Side-chain substitutions in a minibinder against a CDGSH-type zinc finger protein

The target is a zinc finger CDGSH-type domain protein from Planctomycetia.

Target sequence: MNSQVDLLQTQPQMNEVIIRTRENGPLVITGPVTIIDHQYSRFDLPPGKNIALCRCGASQNKPFCDGAHRQCGFIATELATGHNSPDASH

Starting binder sequence: SFHFYNGSPVESIKEIIRAAREMARRHGGHSALRRFFERHFDEFKREVRRRGLRSREARDAIMMGEDAMVYIDQYPNNPAMLARSLDNVLQ

In silico complex, binder last:
């Protein structure tokens, strides 16, 4: 019989990029990324900072979020539980 | 110690965000604005944790502060866009 109470290692991965869906809001990126436009030029990004990308389509500073999702009533409440694949259907 | 405005976490974080917005609109350098907001938001978060607040209001207030911090870092050289983004948080 083994004790199951072990501490999980919580060290962050140095190269991991996390993209978090903000409820009813942007995609928030943590970690090192490069963002390029459709002509393959780089956007200037502050190093080591979180970046919020527009998901609602209403930002006045695309591709970056400016909070406009709050004004246009954008709703996106999807959770990963039960829908872990882009090929999943509803 | 930090005191919640009218006992409300949301109203308290809104006061901090309003102050940052005014700094963006007037003359505040971005470094001073960022340090002001980060310090007050850190104090705000510590007080929420110290009081053990887990209500929806407390979580909403934390998220508002986190949103504001992202905009502050995203727009270091565009105070008009920063002020607009902070306005959107305050709505």
């Amino acid at each position: 019989m083994n004790s199951q109470v072990d501490l999980l290692q919580t060290q962050p991965q140095m190269n991991e990029v996390i993209i978090r869906t903000r409820e009813n809001g942007p995609l928030v990126i943590t970690g090192p990324v490069t963002i390029i436009d459709h002509q393959y030029s780089r956007f200037d990004l502050p190093p080591g900072k979180n970046i919020a990308l527009c998901r609602c389509g209403a930002s006045q500073n695309k591709p970056f979020c400016d909070g406009a999702h709050r004004q246009c009533g954008f709703i996106a409440t999807e959770l990963a539980t039960g829908h872990n694949s882009p090929d999943a259907s509803h | 110690s930090f005191h919640f405005y009218n006992g409300s976490p949301v109203e308290s974080i809104k006061e901090i965000i309003r102050a940052a917005r005014e700094m963006a609109r007037r003359h505040g350098g971005h470094s001073a604005l960022r340090r002001f907001f980060e310090r007050h938001f850190d104090e705000f978060k510590r007080e929420v944790r110290r009081r053990g607040l887990r209500s929806r209001e407390a979580r909403d207030a934390i998220m508002m502060g986190e949103d504001a911090m992202v905009y502050i870092d995203q727009y270091p050289n565009n105070p008009a866009m920063l002020a607009r983004s902070l306005d959107n948080v305050l709505q």

However plausible they look, the structures and binding effects described here are all computed predictions, and none has been measured.

In the first round, binding after the binder substitution Arg34 to Pro is predicted to be about unchanged. Arg34, in the second helix, lies near the target's Lys49, another positive charge, whereas proline makes no lasting contact. Either that repulsion matters little or its relief is offset by proline's poor fit in a helix. The starting sequence remains the working design, on which the next substitution is made.

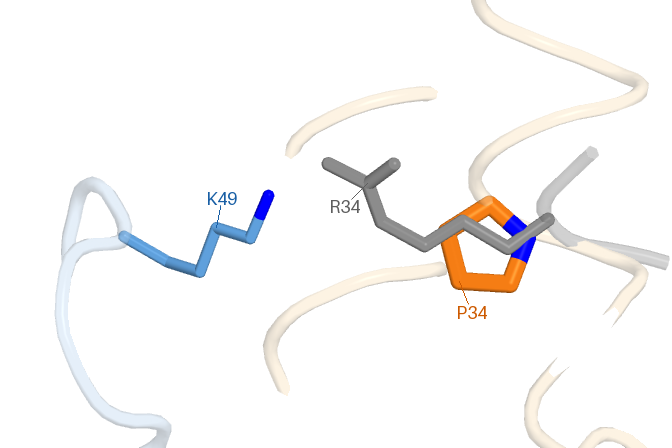
Arg34 to Pro near the target's Lys49, with the old side chain in gray, the new one in orange and the target in blue. These views use one predicted model apiece and draw its polar contacts as dashes; a bond that most other predictions lack is treated as absent in the text.

If the binder takes on Asn77 to Asp and Asn88 to Arg, its engagement with the target is expected to be impaired. Asn77 lies in a loop with no steady partner, while Asn88, in the fourth helix, hydrogen-bonds to the backbone of the target's Asp66 and rests against Gly67. The variant cannot be placed reliably on the target. Position 88 is the likelier cause, though this round cannot separate the two, and neither is kept.

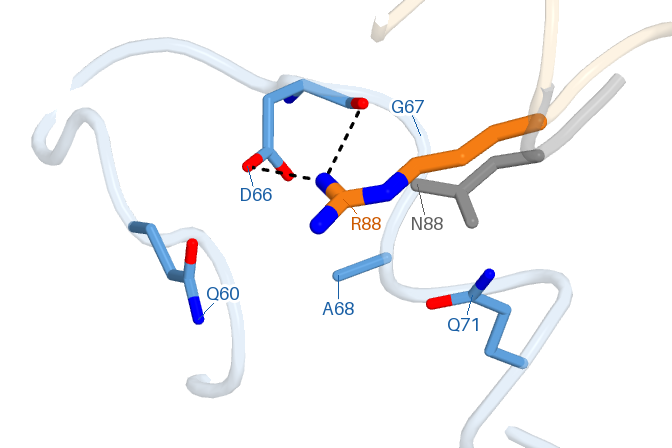
Asn88 to Arg, with the target's Gln60, Asp66, Gly67, Ala68 and Gln71.

Asp67 to Pro leaves the binder's predicted hold looser than that of the working design. Asp67, in the third helix, forms salt bridges with the target's Arg22 and Arg70. Proline removes the charge and may also distort the helix, and no convincing bound arrangement emerges. Asp67 stays.

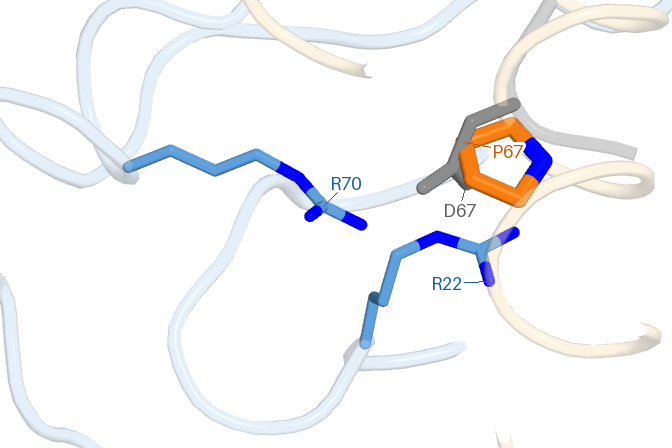
Asp67 to Pro, with the target's Arg22 and Arg70.

For modelled binding, His3 to Phe together with Val70 to Leu is beneficial. Binder position 3, in a loop, has no regular contact before or after. On the third helix, Val70 only grazes the target's Asn50 and Ala52, whereas the longer leucine settles against both and reaches Val28, all on target strands. The binder's Asp73 also gains a salt bridge to the target's Lys49, and its Pro76 meets the target's Pro46. Fuller packing at position 70 is a plausible explanation, but neither substitution is tested alone. Both enter the working design.

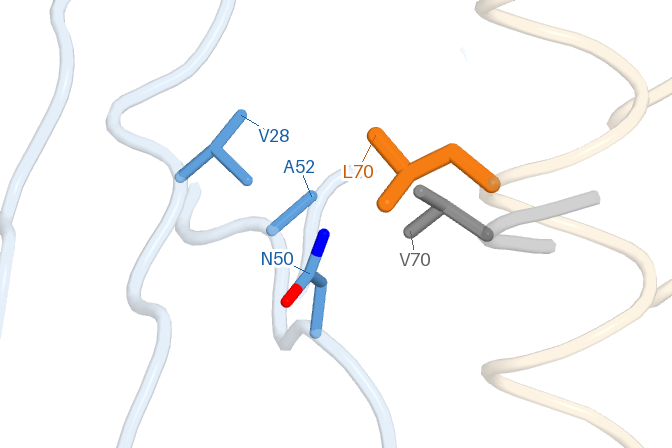
Val70 to Leu, with the target's Val28, Asn50 and Ala52.

The combination of Tyr71 to Ile and Asn88 to Asp hurts predicted binding severely. The binder's Tyr71, in the third helix, covers the target's Cys65, Asp66 and Gly67 and hydrogen-bonds to the Gly67 backbone, while its Asn88 holds the same target loop. The variant has no dependable placement, so its contacts cannot apportion the loss, although an aspartate at 88 might repel the target's Asp66. The pair is discarded.

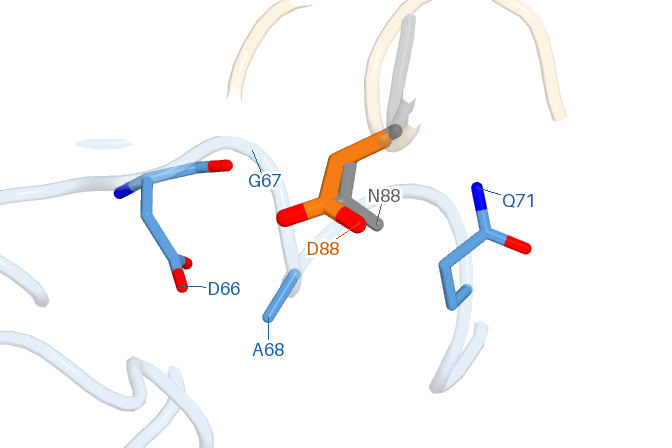
Asn88 to Asp, with the variant laid onto the earlier design's pose beside the target's Asp66, Gly67, Ala68 and Gln71.

Binding after Asp67 to Gln is predicted to be reduced. Glutamine suits a helix and can hydrogen-bond, but it cannot replace the salt bridges to the target's Arg22 and Arg70, and the binder's position becomes uncertain. Since both glutamine and proline fall short, the negative charge itself probably matters. The aspartate is retained.

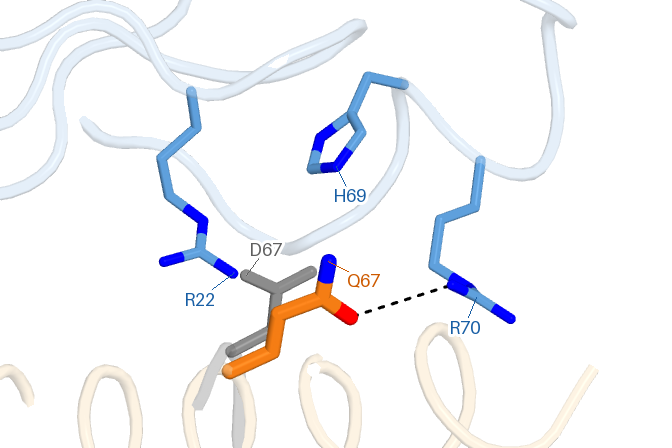
Asp67 to Gln, with the target's Arg22, His69 and Arg70.

If the binder takes on Asn88 to Arg alone, its engagement is expected to weaken. Asparagine fits closely against the target's Gly67 and the Asp66 backbone, and its own main chain bonds to the target's Gln71. With arginine, perhaps too long for this spot, no trustworthy complex is found. The substitution is dropped, and it could by itself account for the second round's loss.

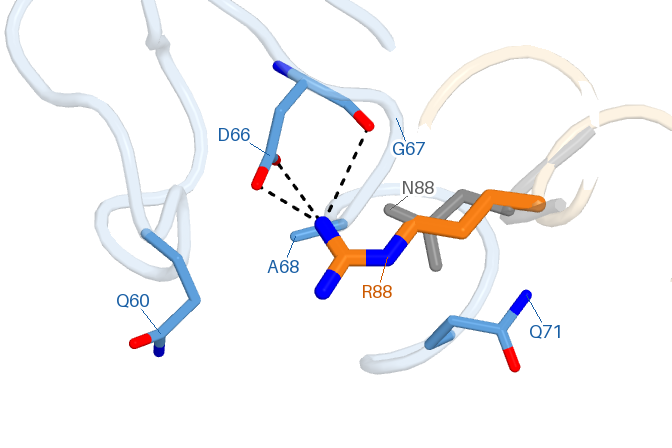
Asn88 to Arg beside the target's Gln60, Asp66, Gly67, Ala68 and Gln71.

Leu70 to Ile leaves the computed hold about as it was. Isoleucine keeps contact with the target's Val28 but gives up Asn50 and Ala52, and the salt bridge to the target's Lys49 and the contact with its Pro46 also lapse. Those interactions therefore seem dispensable, which leaves the fourth round's gain only partly explained. The working design keeps leucine.

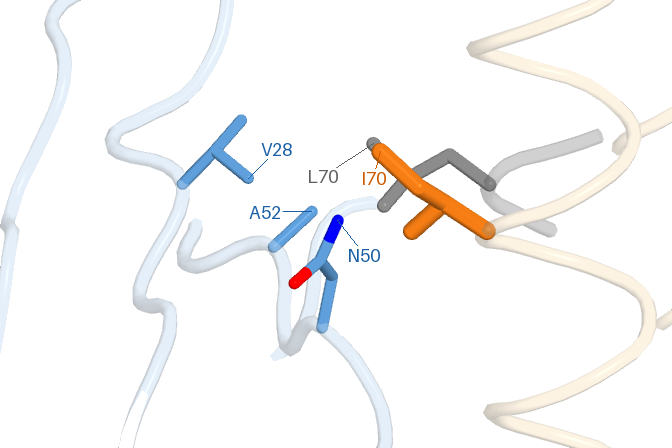
Leu70 to Ile, with the target's Val28, Asn50 and Ala52.

For predicted binding, Tyr75 to Asn with Ser85 to His is very harmful. From a binder loop, Tyr75 hydrogen-bonds to the target's Asn61 and the Cys65 backbone, while Ser85, on the binder's fourth helix, lies against the target's Asp66. Asparagine may be too short and histidine too bulky, but the variant's placement is too uncertain to tell. Neither is adopted.

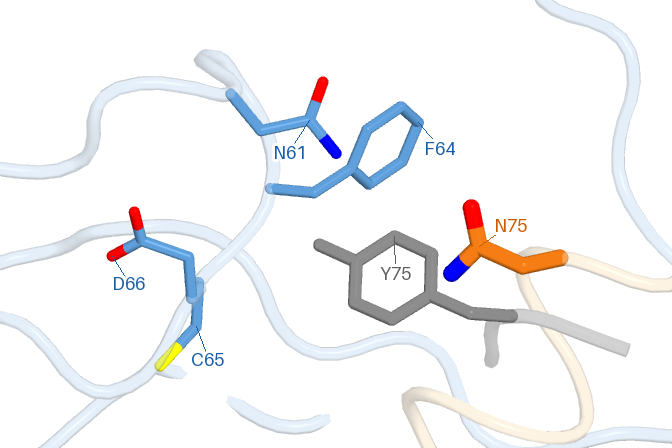
Tyr75 to Asn, with the target's Asn61, Phe64, Cys65 and Asp66.

The Met63 to Ser substitution helps modelled binding. On the binder's third helix, methionine leans on the target's Arg22 and bonds to it through the main chain. Serine preserves that bond and adds one from its hydroxyl, which suggests that this arginine is better served here by a small polar partner than by a long nonpolar one. Ser63 is carried forward.

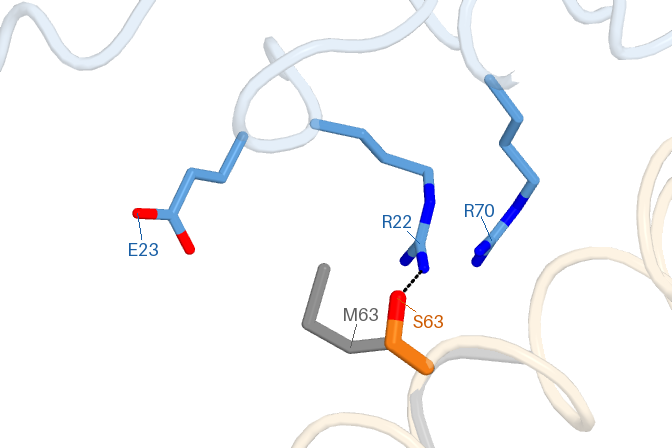
Met63 to Ser, with the target's Arg22, Glu23 and Arg70.

Binding after Tyr71 to Ile on its own is predicted to be greatly improved. Isoleucine still touches the target's Cys65 and Asp66, though it gives up Gly67. Meanwhile the binder's Asp60 gains a salt bridge to the target's Arg70, its Met64 packs against that arginine, and its Asp67 hydrogen-bonds to the target's His69. Contacts with the target's Lys49 disappear. The smaller side chain apparently lets the third helix settle toward the target's short helix, and Ile71 joins the working design. The fifth round's loss now points toward Asn88 to Asp, although that variant also lacked Ser63.

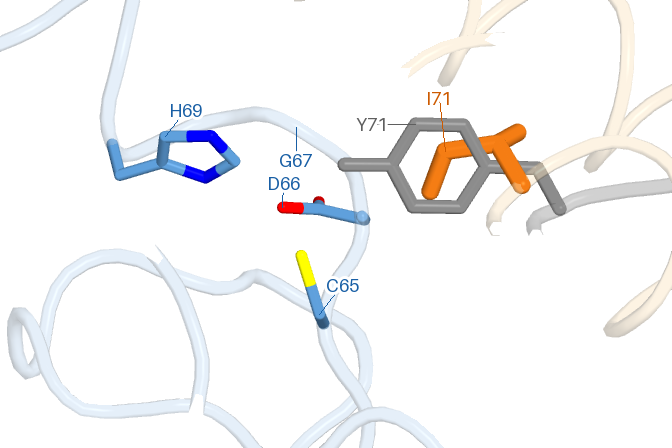
Tyr71 to Ile, with the target's Cys65, Asp66, Gly67 and His69.

If the binder takes on Val89 to His, its engagement is expected to suffer. Both side chains lie against the target's Arg70 from the binder's fourth helix, so the contacts do not explain the difference. A compact nonpolar group may simply fit the arginine's hydrocarbon stem better. Valine stays.

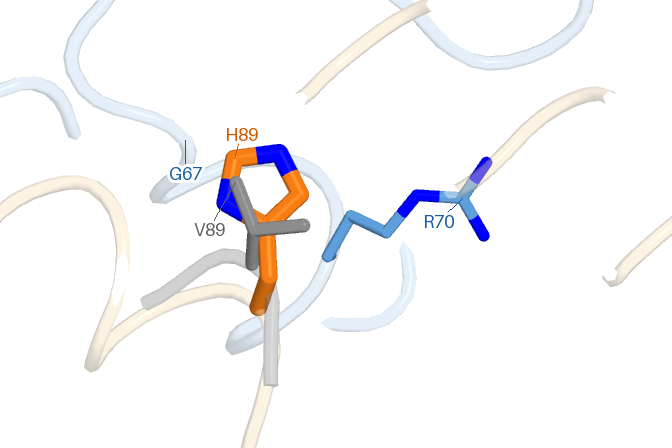
Val89 to His, with the target's Gly67 and Arg70.

Arg84 to Tyr with Ser85 to Asn leaves the predicted hold far looser. Binder position 84 only skims the target in either form, and Asn85 touches the target's Asp66 as serine does. However, the binder's Ile71, Met81 and Asn88 lose their packing against the target's Cys65, Asn61 and Ala68, respectively, and a new hydrogen bond to the target's Gln71 does not compensate. Extra bulk at 85 may wedge the surfaces apart, though the tyrosine could contribute. Both are set aside.

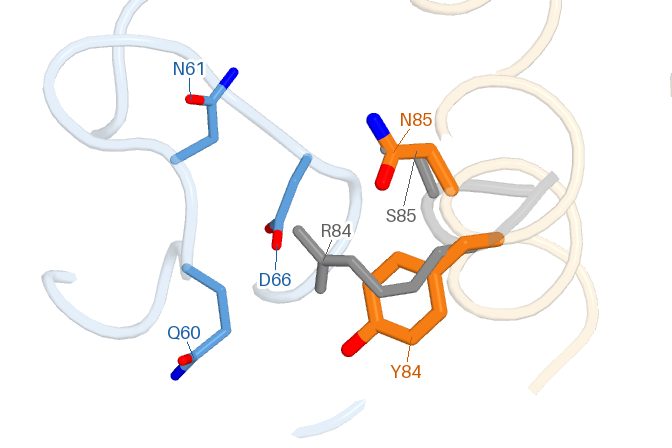
Ser85 to Asn and Arg84 to Tyr, with the target's Gln60, Asn61 and Asp66.

For computed binding, Glu66 to Arg with Asp67 to Gly is strongly detrimental. Both binder acids pair with the target's Arg22, and Asp67 also engages the target's His69 and Arg70. Their replacements merely brush Arg22, and the binder's Asp60 and Met64 lose Arg70 as well. Turning an acidic patch positive opposite arginines is the probable cause, and glycine may also loosen the helix. Both acids are retained.

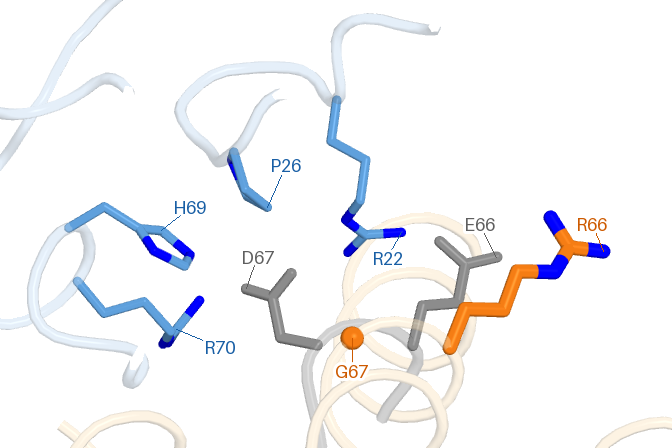
Asp67 to Gly and Glu66 to Arg, with the target's Arg22, Pro26, His69 and Arg70.

The Ser85 to Trp substitution hurts predicted binding badly. Tryptophan still meets the target's Asp66, but the binder's Met81 parts from the target's Asn61, and its Asn88 exchanges the target's Ala68 for Gln71. Much the same shift accompanies Asn85, and its appearance with a single substitution supports the inference that this position has little spare room. Serine remains.

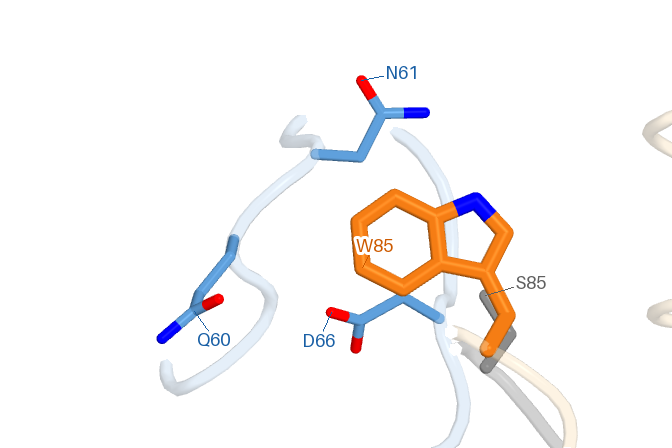
Ser85 to Trp, with the target's Gln60, Asn61 and Asp66.

Binding after Leu70 to Asp is predicted to be reduced. In the working design, leucine now rests against the target's Arg22 and Val28. Aspartate forms a salt bridge with Arg22 but abandons Val28, while the binder's Ser63 loses its bonds to that arginine and its Ile71 leaves the target's Cys65. Even with a further bridge from the binder's Glu66 to the target's Arg20, added charge pairing seems a poor exchange for these contacts. Leucine is kept.

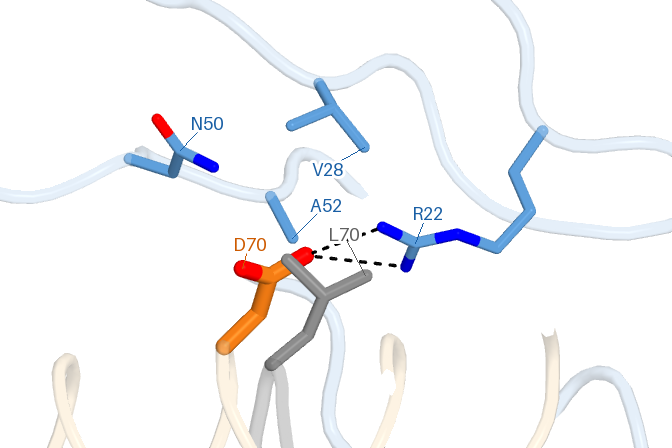
Leu70 to Asp, with the target's Arg22, Val28, Asn50 and Ala52.

If the binder takes on Gln74 to Ile, its modelled engagement is impaired. At the end of the third helix, Gln74 hydrogen-bonds to the target backbone at Ala52 and Cys65 and lies against Ala52 and Phe64. Isoleucine touches the target's Ile51 instead, and the binder's Ile71 loses the target's Cys65 and Asp66. The amide, linking a target strand and loop, probably provides an anchor that hydrocarbon cannot. Gln74 stays.

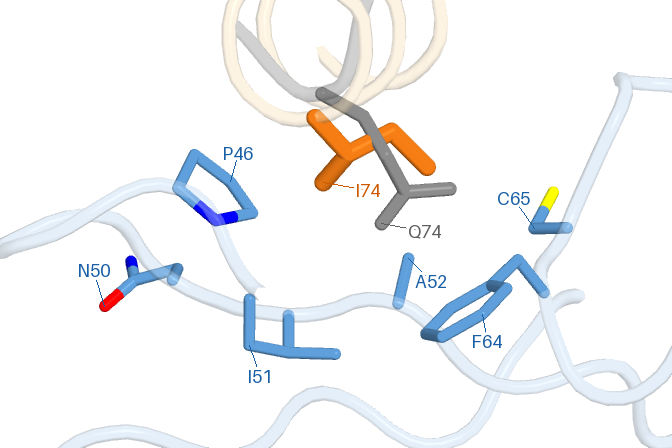
Gln74 to Ile, with the target's Ile51, Ala52, Phe64 and Cys65.

Asp67 to Leu with Gln74 to Val leaves the binder's expected hold much looser. Leucine contacts the target's His69 and valine its Phe64, but the aspartate's salt bridges and the glutamine's bonds to the target backbone are gone. The binder's Asp60 and Met64 also release the target's Arg70. As earlier rounds suggest, these polar interactions seem hard to replace, and the pair is not kept.

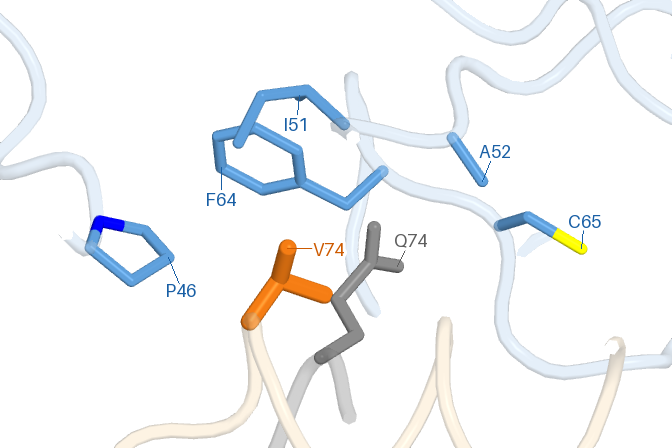
Gln74 to Val, with the target's Pro46, Ile51, Ala52, Phe64 and Cys65.

The best design overall carries His3 to Phe, Met63 to Ser, Val70 to Leu and Tyr71 to Ile. It is predicted to bind far better than the starting design, and its interface is modelled with confidence.

Final binder sequence: SFFFYNGSPVESIKEIIRAAREMARRHGGHSALRRFFERHFDEFKREVRRRGLRSREARDAISMGEDAMLIIDQYPNNPAMLARSLDNVLQ

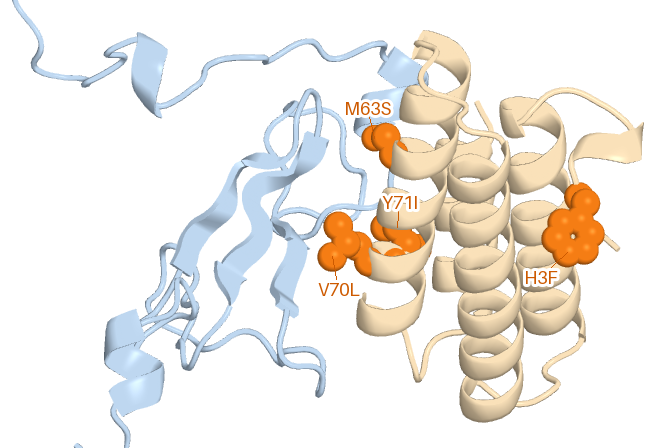
The whole final complex, with the target in pale blue, the binder in pale orange and the side chains that differ from the start as orange spheres.

Against this target, the predictions favor a binder whose third helix presents an acidic, polar face to the target's Arg22 and Arg70. The binder's Asp67 is central, supported by Asp60, Glu66 and a small hydrogen-bonding residue at 63. Beside them, the models prefer aliphatic side chains: leucine or isoleucine at 70 against the target's Val28, and isoleucine over tyrosine at 71. The target's backbone is engaged by the binder's Gln74, Tyr75 and Asn88, although the tyrosine's contribution is never isolated. On the binder's fourth helix, compact residues are favored, with serine at 85 and valine at 89.

The predictions disfavor removing the negative charge at binder position 67 or introducing one at 70, replacing the amide at 74 with hydrocarbon, enlarging 85, and placing histidine at 89 or arginine, and probably aspartate, at 88.